Designing a nanobody against a SirA-like protein

The starting design is a 124-residue nanobody modelled against a SirA-like protein from Bacillota, with all three CDR loops touching a face made of helix and strand. Every structure and outcome here comes from prediction, not from a lab measurement.

Target sequence: MPNILDARGRSCPEPVIITENAIKSNPNSSLKVLVDSYAAVENITRFVTKKGYNVNIEENNHEFTLNIKK

Starting nanobody: QVQLVESGGGLVQAGGSLKVSCAASGRTSFFLLMAWFRQAPGKEREFVSGIDIFGDTNYADSVKGRFTISRDNTKNTVSLQMDSLKPEDTAVYYCAASSNYGANINWGSVNYYWGQGTQVTVSS

The predicted pose of the binder on its target:
Amino acid sequence: MPNILDARGRSCPEPVIITENAIKSNPNSSLKVLVDSYAAVENITRFVTKKGYNVNIEENNHEFTLNIKK
Amino acid sequence: QVQLVESGGGLVQAGGSLKVSCAASGRTSFFLLMAWFRQAPGKEREFVSGIDIFGDTNYADSVKGRFTISRDNTKNTVSLQMDSLKPEDTAVYYCAASSNYGANINWGSVNYYWGQGTQVTVSS
């Protein structure tokens, strides 16, 4: 089961920090991160792909789910 | 439920220019990668150009310096400006898009959503 992190309503840099901490805790697990801004999508995607992770994105009504896995 | 619709194809003389555009519609239509492919009669579909969410671009060698890809993330659209067109550029041009992003993009092996295509014909 992937861990699910809700970062909606949080401002920069908090969504990236939450994501980084989850990855450090379990680097081989899948992670879902909920965000509600394009900036968070871009920043998290940039961060995790530099670490070798792959991202799948789902969008619904300006809310985004980033599915992150190695 | 995702639909990609190309526009802007047509007939143009060699040396001319043409711009094709693609818009996405439907539920969950945000994409991390967008690309153009083309298929000439009797040939396999080939990669033309791709652009990621950060604006980083890639081009097939045959179109470098002549074609320019661009995207508008707020409208979820991608365009291909095609200059100095040659008869060998004649093909159906397909918009392609993916919600997946990886560290090393192989544009030819991404699992894309596909548009229906728009015909570009370059006469000599």

Numbering is sequential along each chain, not by an antibody scheme. In CDR1, F30 and L32 rest mainly on the target's strands. In CDR2, I53 and F54 lie against its helix. In CDR3, S99 and Y101 pair backbone to backbone with a target strand, and N100 hydrogen-bonds to it. All mutations are in the nanobody, and each round is compared with the best design so far.

The first round introduces L32D+Y101L. L32 packs against target V55 and I57, while Y101 lies on T45 and T49 and bonds to the V55 backbone. What happens to binding? It is predicted to fall sharply, and the model cannot place the nanobody with confidence. Burying a charge among hydrophobic side chains is a plausible cause, though losing the ring may also matter.

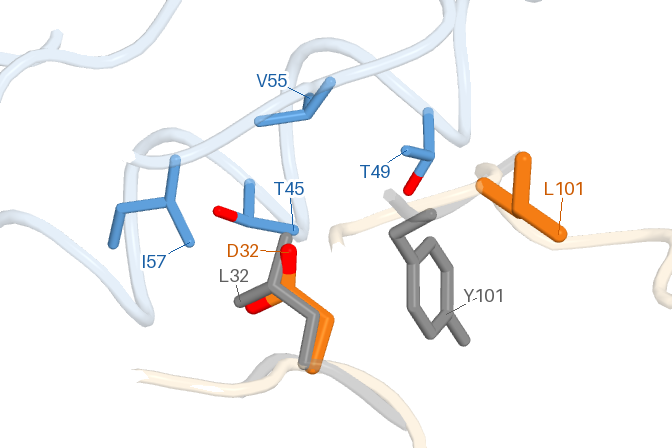
L32D+Y101L laid onto the earlier pose near target T45, T49, V55 and I57, with old side chains gray, new ones orange and target residues blue. Throughout, dashed lines are the polar contacts of just the one model drawn; a bond that most other predictions lack is treated as absent in the text.

S29 grazes target E59, and F54 covers E42, T45 and R46. Could S29L+F54P weaken the interaction? Yes, it likely weakens it greatly. No reliable pose emerges. Proline removes a broad ring and constrains CDR2, but its effect cannot be separated from the leucine's.

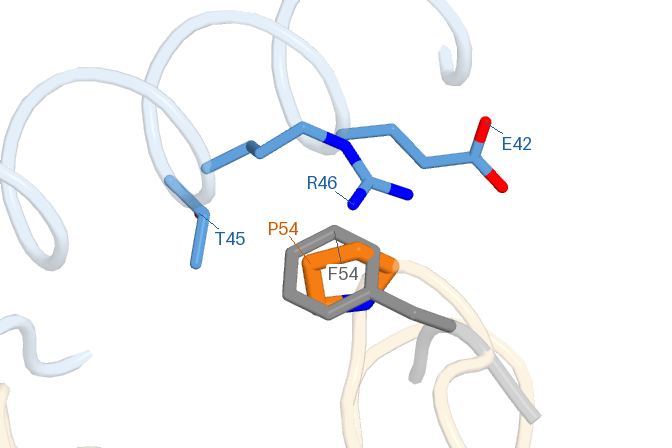
F54P beside target E42, T45 and R46.

What does Y101H alone mean for engagement, given the tyrosine's place on target T45 and T49? Probably no real change, so the tyrosine stays. Histidine keeps T45 and the V55 backbone bond but loses T49, while nanobody A103 settles against target G52. A smaller ring seems adequate here.

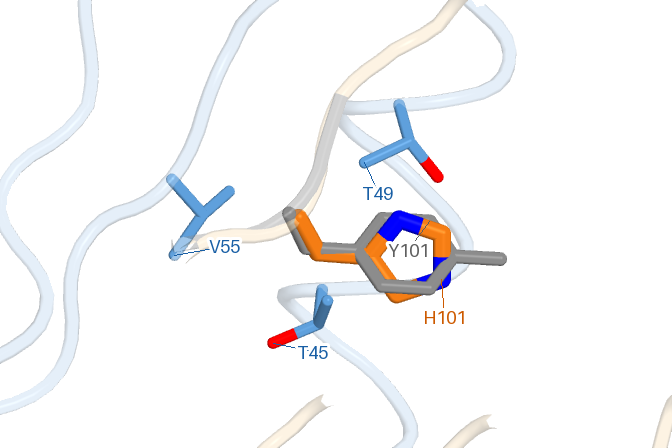
Y101H beside target T45, T49 and V55.

F54 lies on the target helix, and S99 both packs against target I57 and pairs with its backbone. In which direction does F54Q+S99I push binding? Steeply downward, by prediction. I99 keeps the serine's contacts, whereas Q54 bonds to the E42 backbone and retains R46 but loses its packing on E42 and T45. That makes the missing ring the likelier culprit.

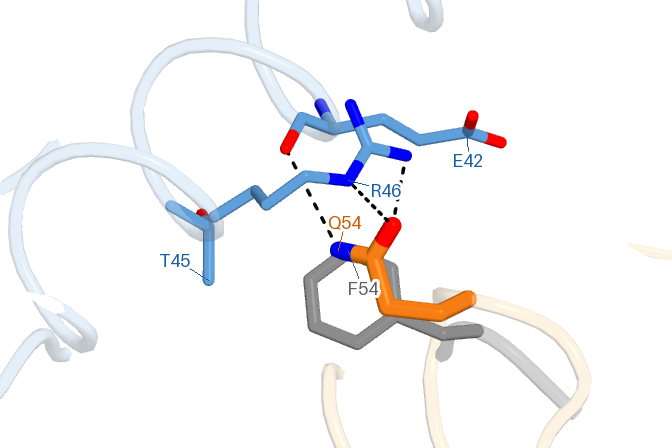
F54Q beside target E42, T45 and R46.

Now S99R goes in alone, at the same spot against target I57. What happens to binding? It is predicted to increase, and S99R joins the best design so far. Arginine keeps the same backbone bond and packing, so the contacts do not explain the gain.

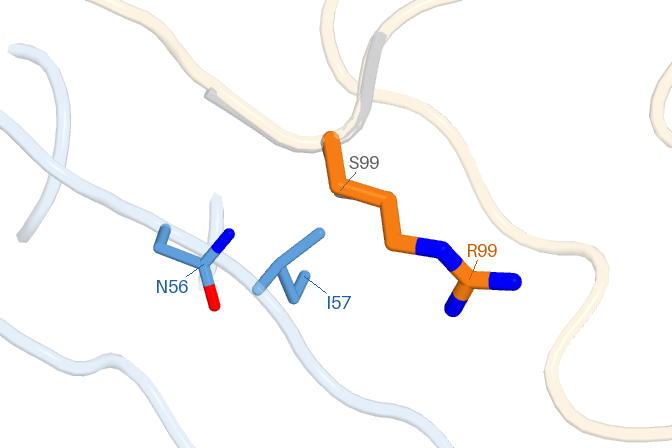
S99R beside target N56 and I57.

R99 and Y101 pair with target I57 and V55 respectively. Could R99D+Y101F weaken the interaction? Yes, a large loss is expected. The nanobody adopts a different pose, with D99 by target C12 and N43, and F101 among V16, N43, R46 and F47. The charge reversal may disfavor the original site, whose strand carries E58 and E59, but neither mutation is tested alone.

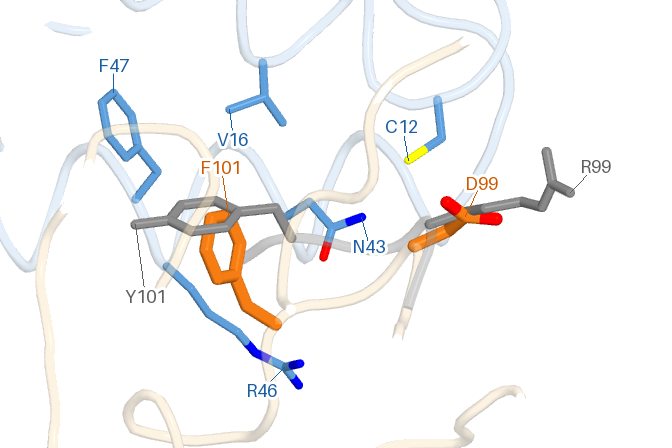
R99D+Y101F near target C12, V16, N43, R46 and F47, with the old binder laid onto the new pose.

F30 nestles among target Y38, I57, E59 and F64. What does F30Q mean for engagement? Probably much weaker engagement. The pose changes, leaving Q30 only brushing target P13 and I17. A polar amide appears to be a poor substitute for a ring in this largely hydrophobic patch.

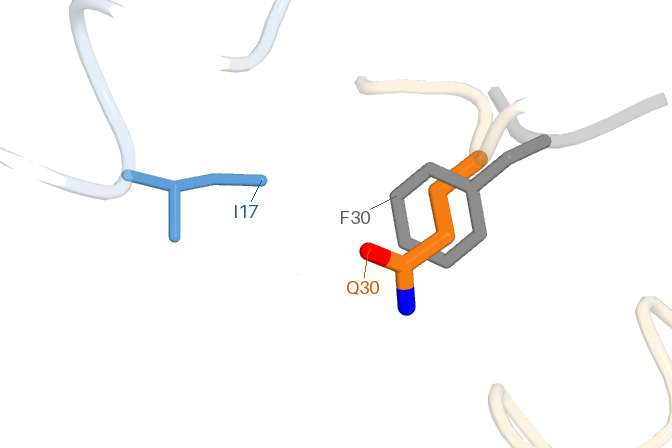
F30Q near target I17, with the old binder laid onto the new pose.

R99 sits against target I57, and A103 lightly touches T49 and N54. In which direction does R99W+A103Y push binding? Far downward in the model. The pose shifts: W99 only skims V55 and N56, Y103 finds no lasting contact, and nanobody F54 leaves target E42. The added bulk may disrupt the strand pairing.

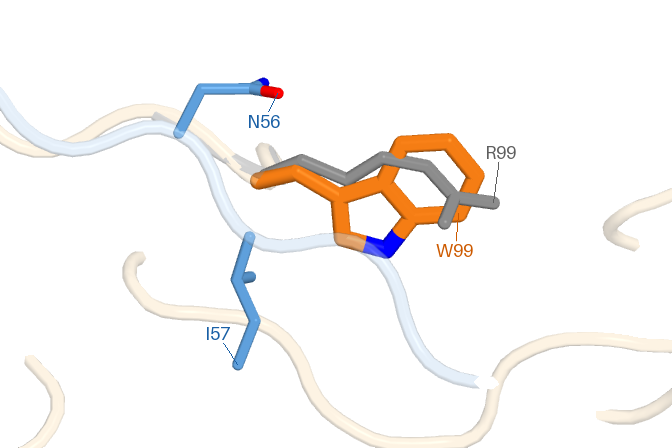
R99W beside target N56 and I57.

Next comes Y101E+A103G, replacing the ring on target T45 and T49 and the alanine near T49 and N54. What happens to binding? Predicted binding drops steeply. E101 keeps the V55 backbone bond but packs on neither threonine, G103 just grazes T49 and Y53, and nanobody I53 loses target E42. Lost packing and a looser loop could both contribute.

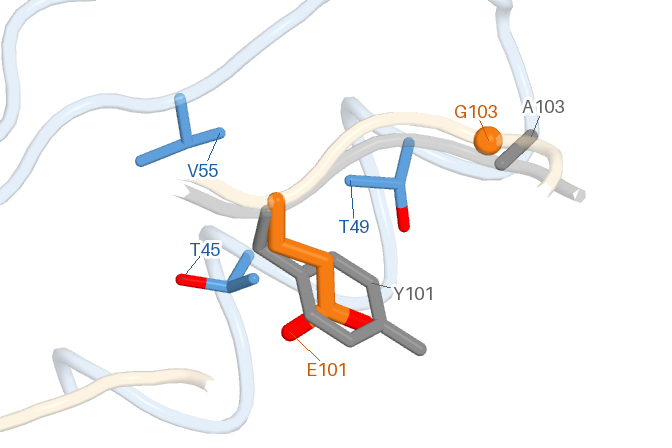
Y101E+A103G beside target T45, T49 and V55.

T28 leans on target E59, and F30 fills the patch by Y38, I57 and F64. Could T28H+F30K weaken the interaction? Yes, probably severely. The model finds no convincing placement. A charge in the hydrophobic patch is the natural suspect, since F30Q alone also fares poorly.

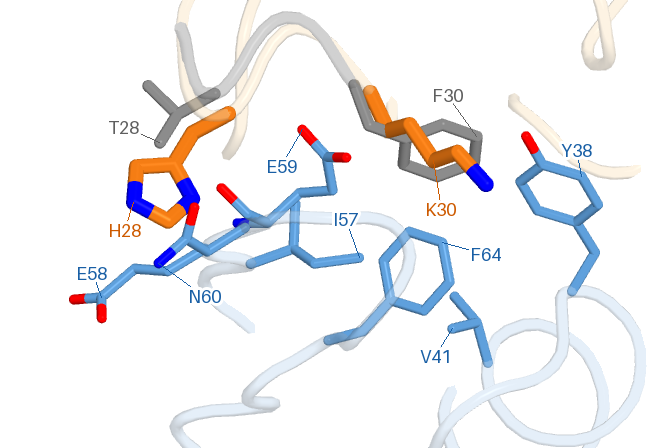
T28H+F30K laid onto the earlier pose near target Y38, I57, E59 and F64.

With T28 against target E59 and N100 hydrogen-bonded to N56, what does T28N+N100S mean for engagement? Probably stronger engagement, and both mutations carry forward. N28 packs against E58 and bonds to the E59 backbone, while S100 preserves the bond to N56. The extra grip on the strand may explain the gain, though the credit belongs to the pair.

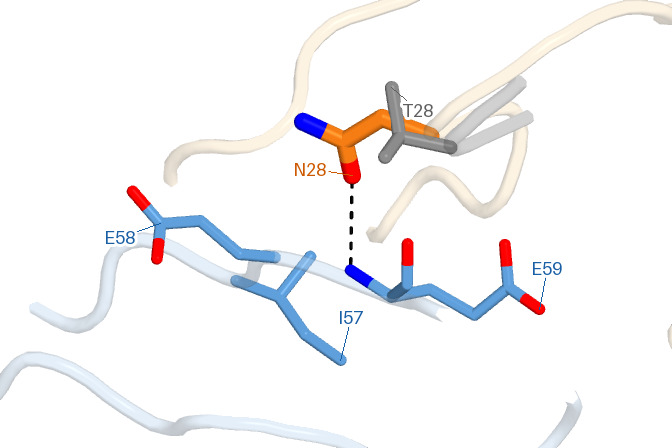
T28N beside target I57, E58 and E59.

F30 touches target Y38, I57, E59 and F64, and R99 pairs with I57. In which direction does F30V+R99N push binding? Sharply downward, according to the model. V30 no longer reaches E59, and the nanobody's framework residue T74 loses target Y38. N99 adds hydrogen bonds to N56 and I57, but these apparently cannot offset losing the ring, the arginine or both.

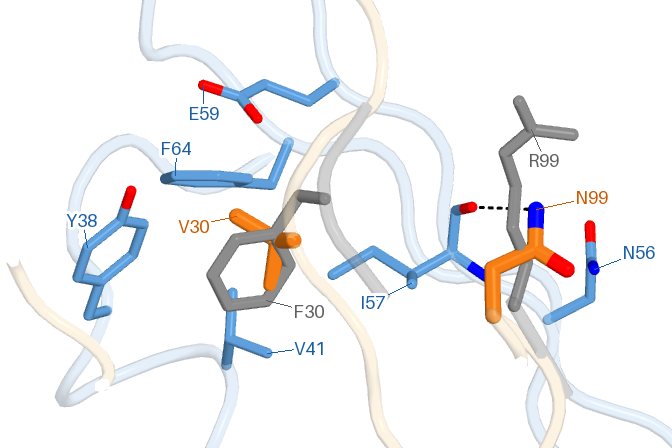
F30V+R99N beside target Y38, N56, I57, E59 and F64.

F30I then changes only the ring among target Y38, I57, E59 and F64. What happens to binding? A large decrease is predicted. I30 keeps those neighbors and adds V41, and new hydrogen bonds form to E59 and Y38. However, nanobody N28 loses its hold on E58 and E59, and T74 leaves Y38. Phenylalanine's flat shape may seat CDR1 in a way that hydrophobicity alone cannot.

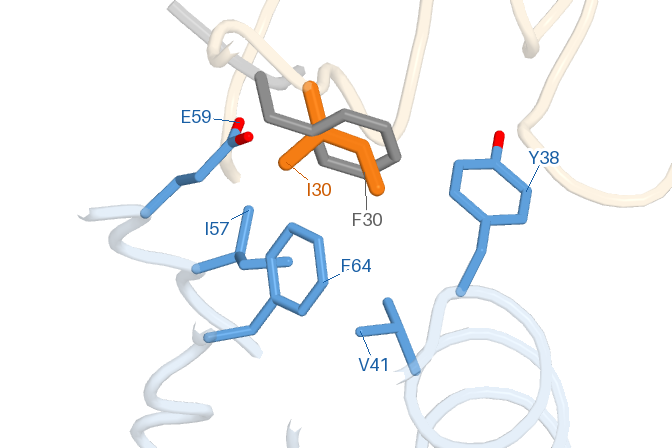
F30I beside target Y38, V41, I57, E59 and F64.

G102 brushes target T49, Y53 and N54, and A103 now grazes only T49. Could G102P+A103P weaken the interaction? Unlikely; it should strengthen it, and both prolines enter the best design so far. P102 makes only slight contact with N54, but P103 packs against G52, Y53 and N54. Together they may stiffen CDR3 in a shape that fits.

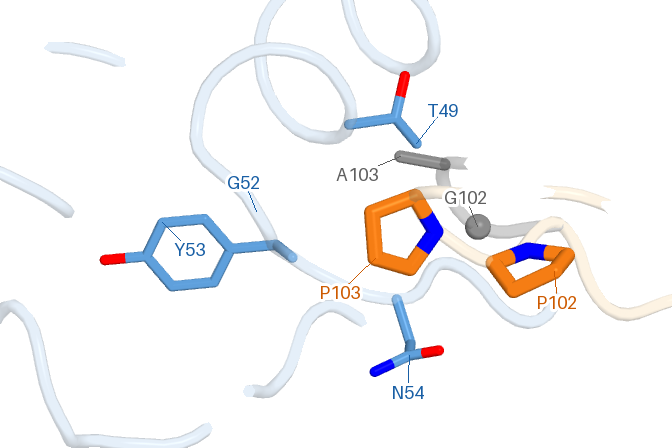
G102P+A103P beside target T49, G52, Y53 and N54.

I53 rests on target V41 and E42. What does I53L mean for engagement? Probably little change, so isoleucine remains. Leucine keeps E42 and trades V41 for T45, which looks like an even exchange along the helix.

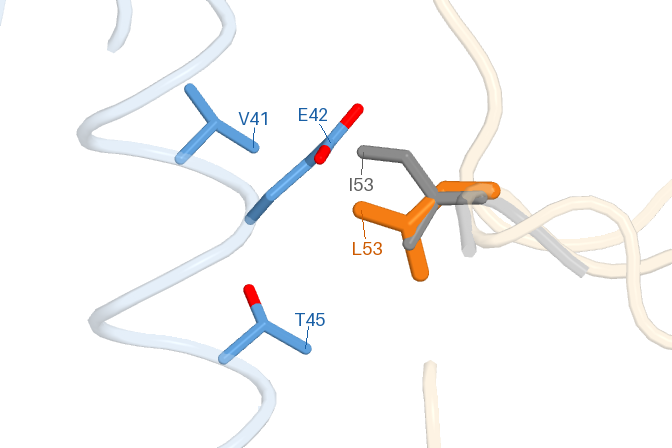
I53L beside target V41, E42 and T45.

L32 sits on target V55 and I57. In which direction does L32M push binding? Nowhere; the prediction stays about level, and leucine is kept. Methionine holds both contacts and reaches T45, which nanobody I53 now also touches. Either nonpolar chain seems to cover this spot adequately.

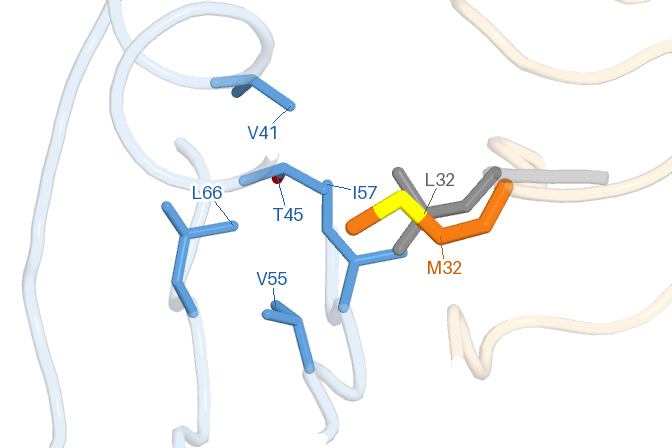
L32M beside target V41, T45, V55, I57 and L66.

N28 holds target E58 and the E59 backbone, while F54 covers E42, T45 and R46. What happens to binding with N28Y+F54Q? It is expected to fall heavily. Y28 only brushes E59, and Q54 again keeps R46 but trades its other packing for a bond to the E42 backbone. Both rounds containing F54Q fare poorly, which suggests the ring matters, though neither isolates it.

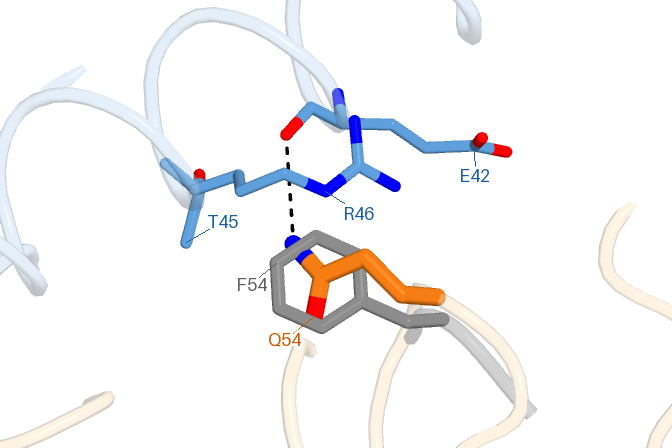
F54Q beside target E42, T45 and R46.

The best design overall carries T28N+S99R+N100S+G102P+A103P. It has a confidently modelled interface and is predicted to bind far better than the start.

Final nanobody: QVQLVESGGGLVQAGGSLKVSCAASGRNSFFLLMAWFRQAPGKEREFVSGIDIFGDTNYADSVKGRFTISRDNTKNTVSLQMDSLKPEDTAVYYCAASRSYPPNINWGSVNYYWGQGTQVTVSS

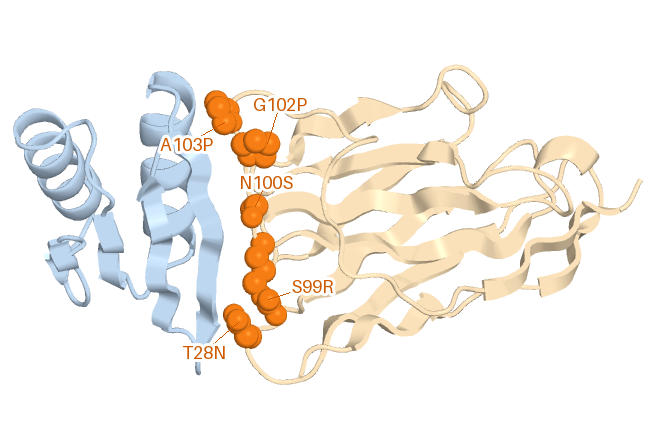
The whole final complex, with the target pale blue, the nanobody pale orange and side chains that differ from the start as orange spheres.

Against this target, the predictions favor nonpolar packing alongside backbone pairing with a strand. The clearest preference is phenylalanine at nanobody position 30, among target Y38, I57, E59 and F64. Position 32 takes leucine or methionine over V55 and I57. Along the helix, 53 takes isoleucine or leucine, 54 appears to want its phenylalanine, and 101 accepts tyrosine or histidine.

Along the strand, the predictions favor keeping the backbone bonds from nanobody 99 and 101 to target I57 and V55, with arginine at 99. They also favor two pairs: N28 with S100, which bond to target E59 and N56, and prolines at 102 and 103, near the target's G52 to N54.

They argue against replacing F30, even with isoleucine. Less certainly, because these mutations come in pairs, they discourage acidic residues at 32, 99 or 101, glutamine or proline at 54, and large rings at 28, 99 or 103. Extra contacts or hydrogen bonds do not by themselves mean stronger predicted binding.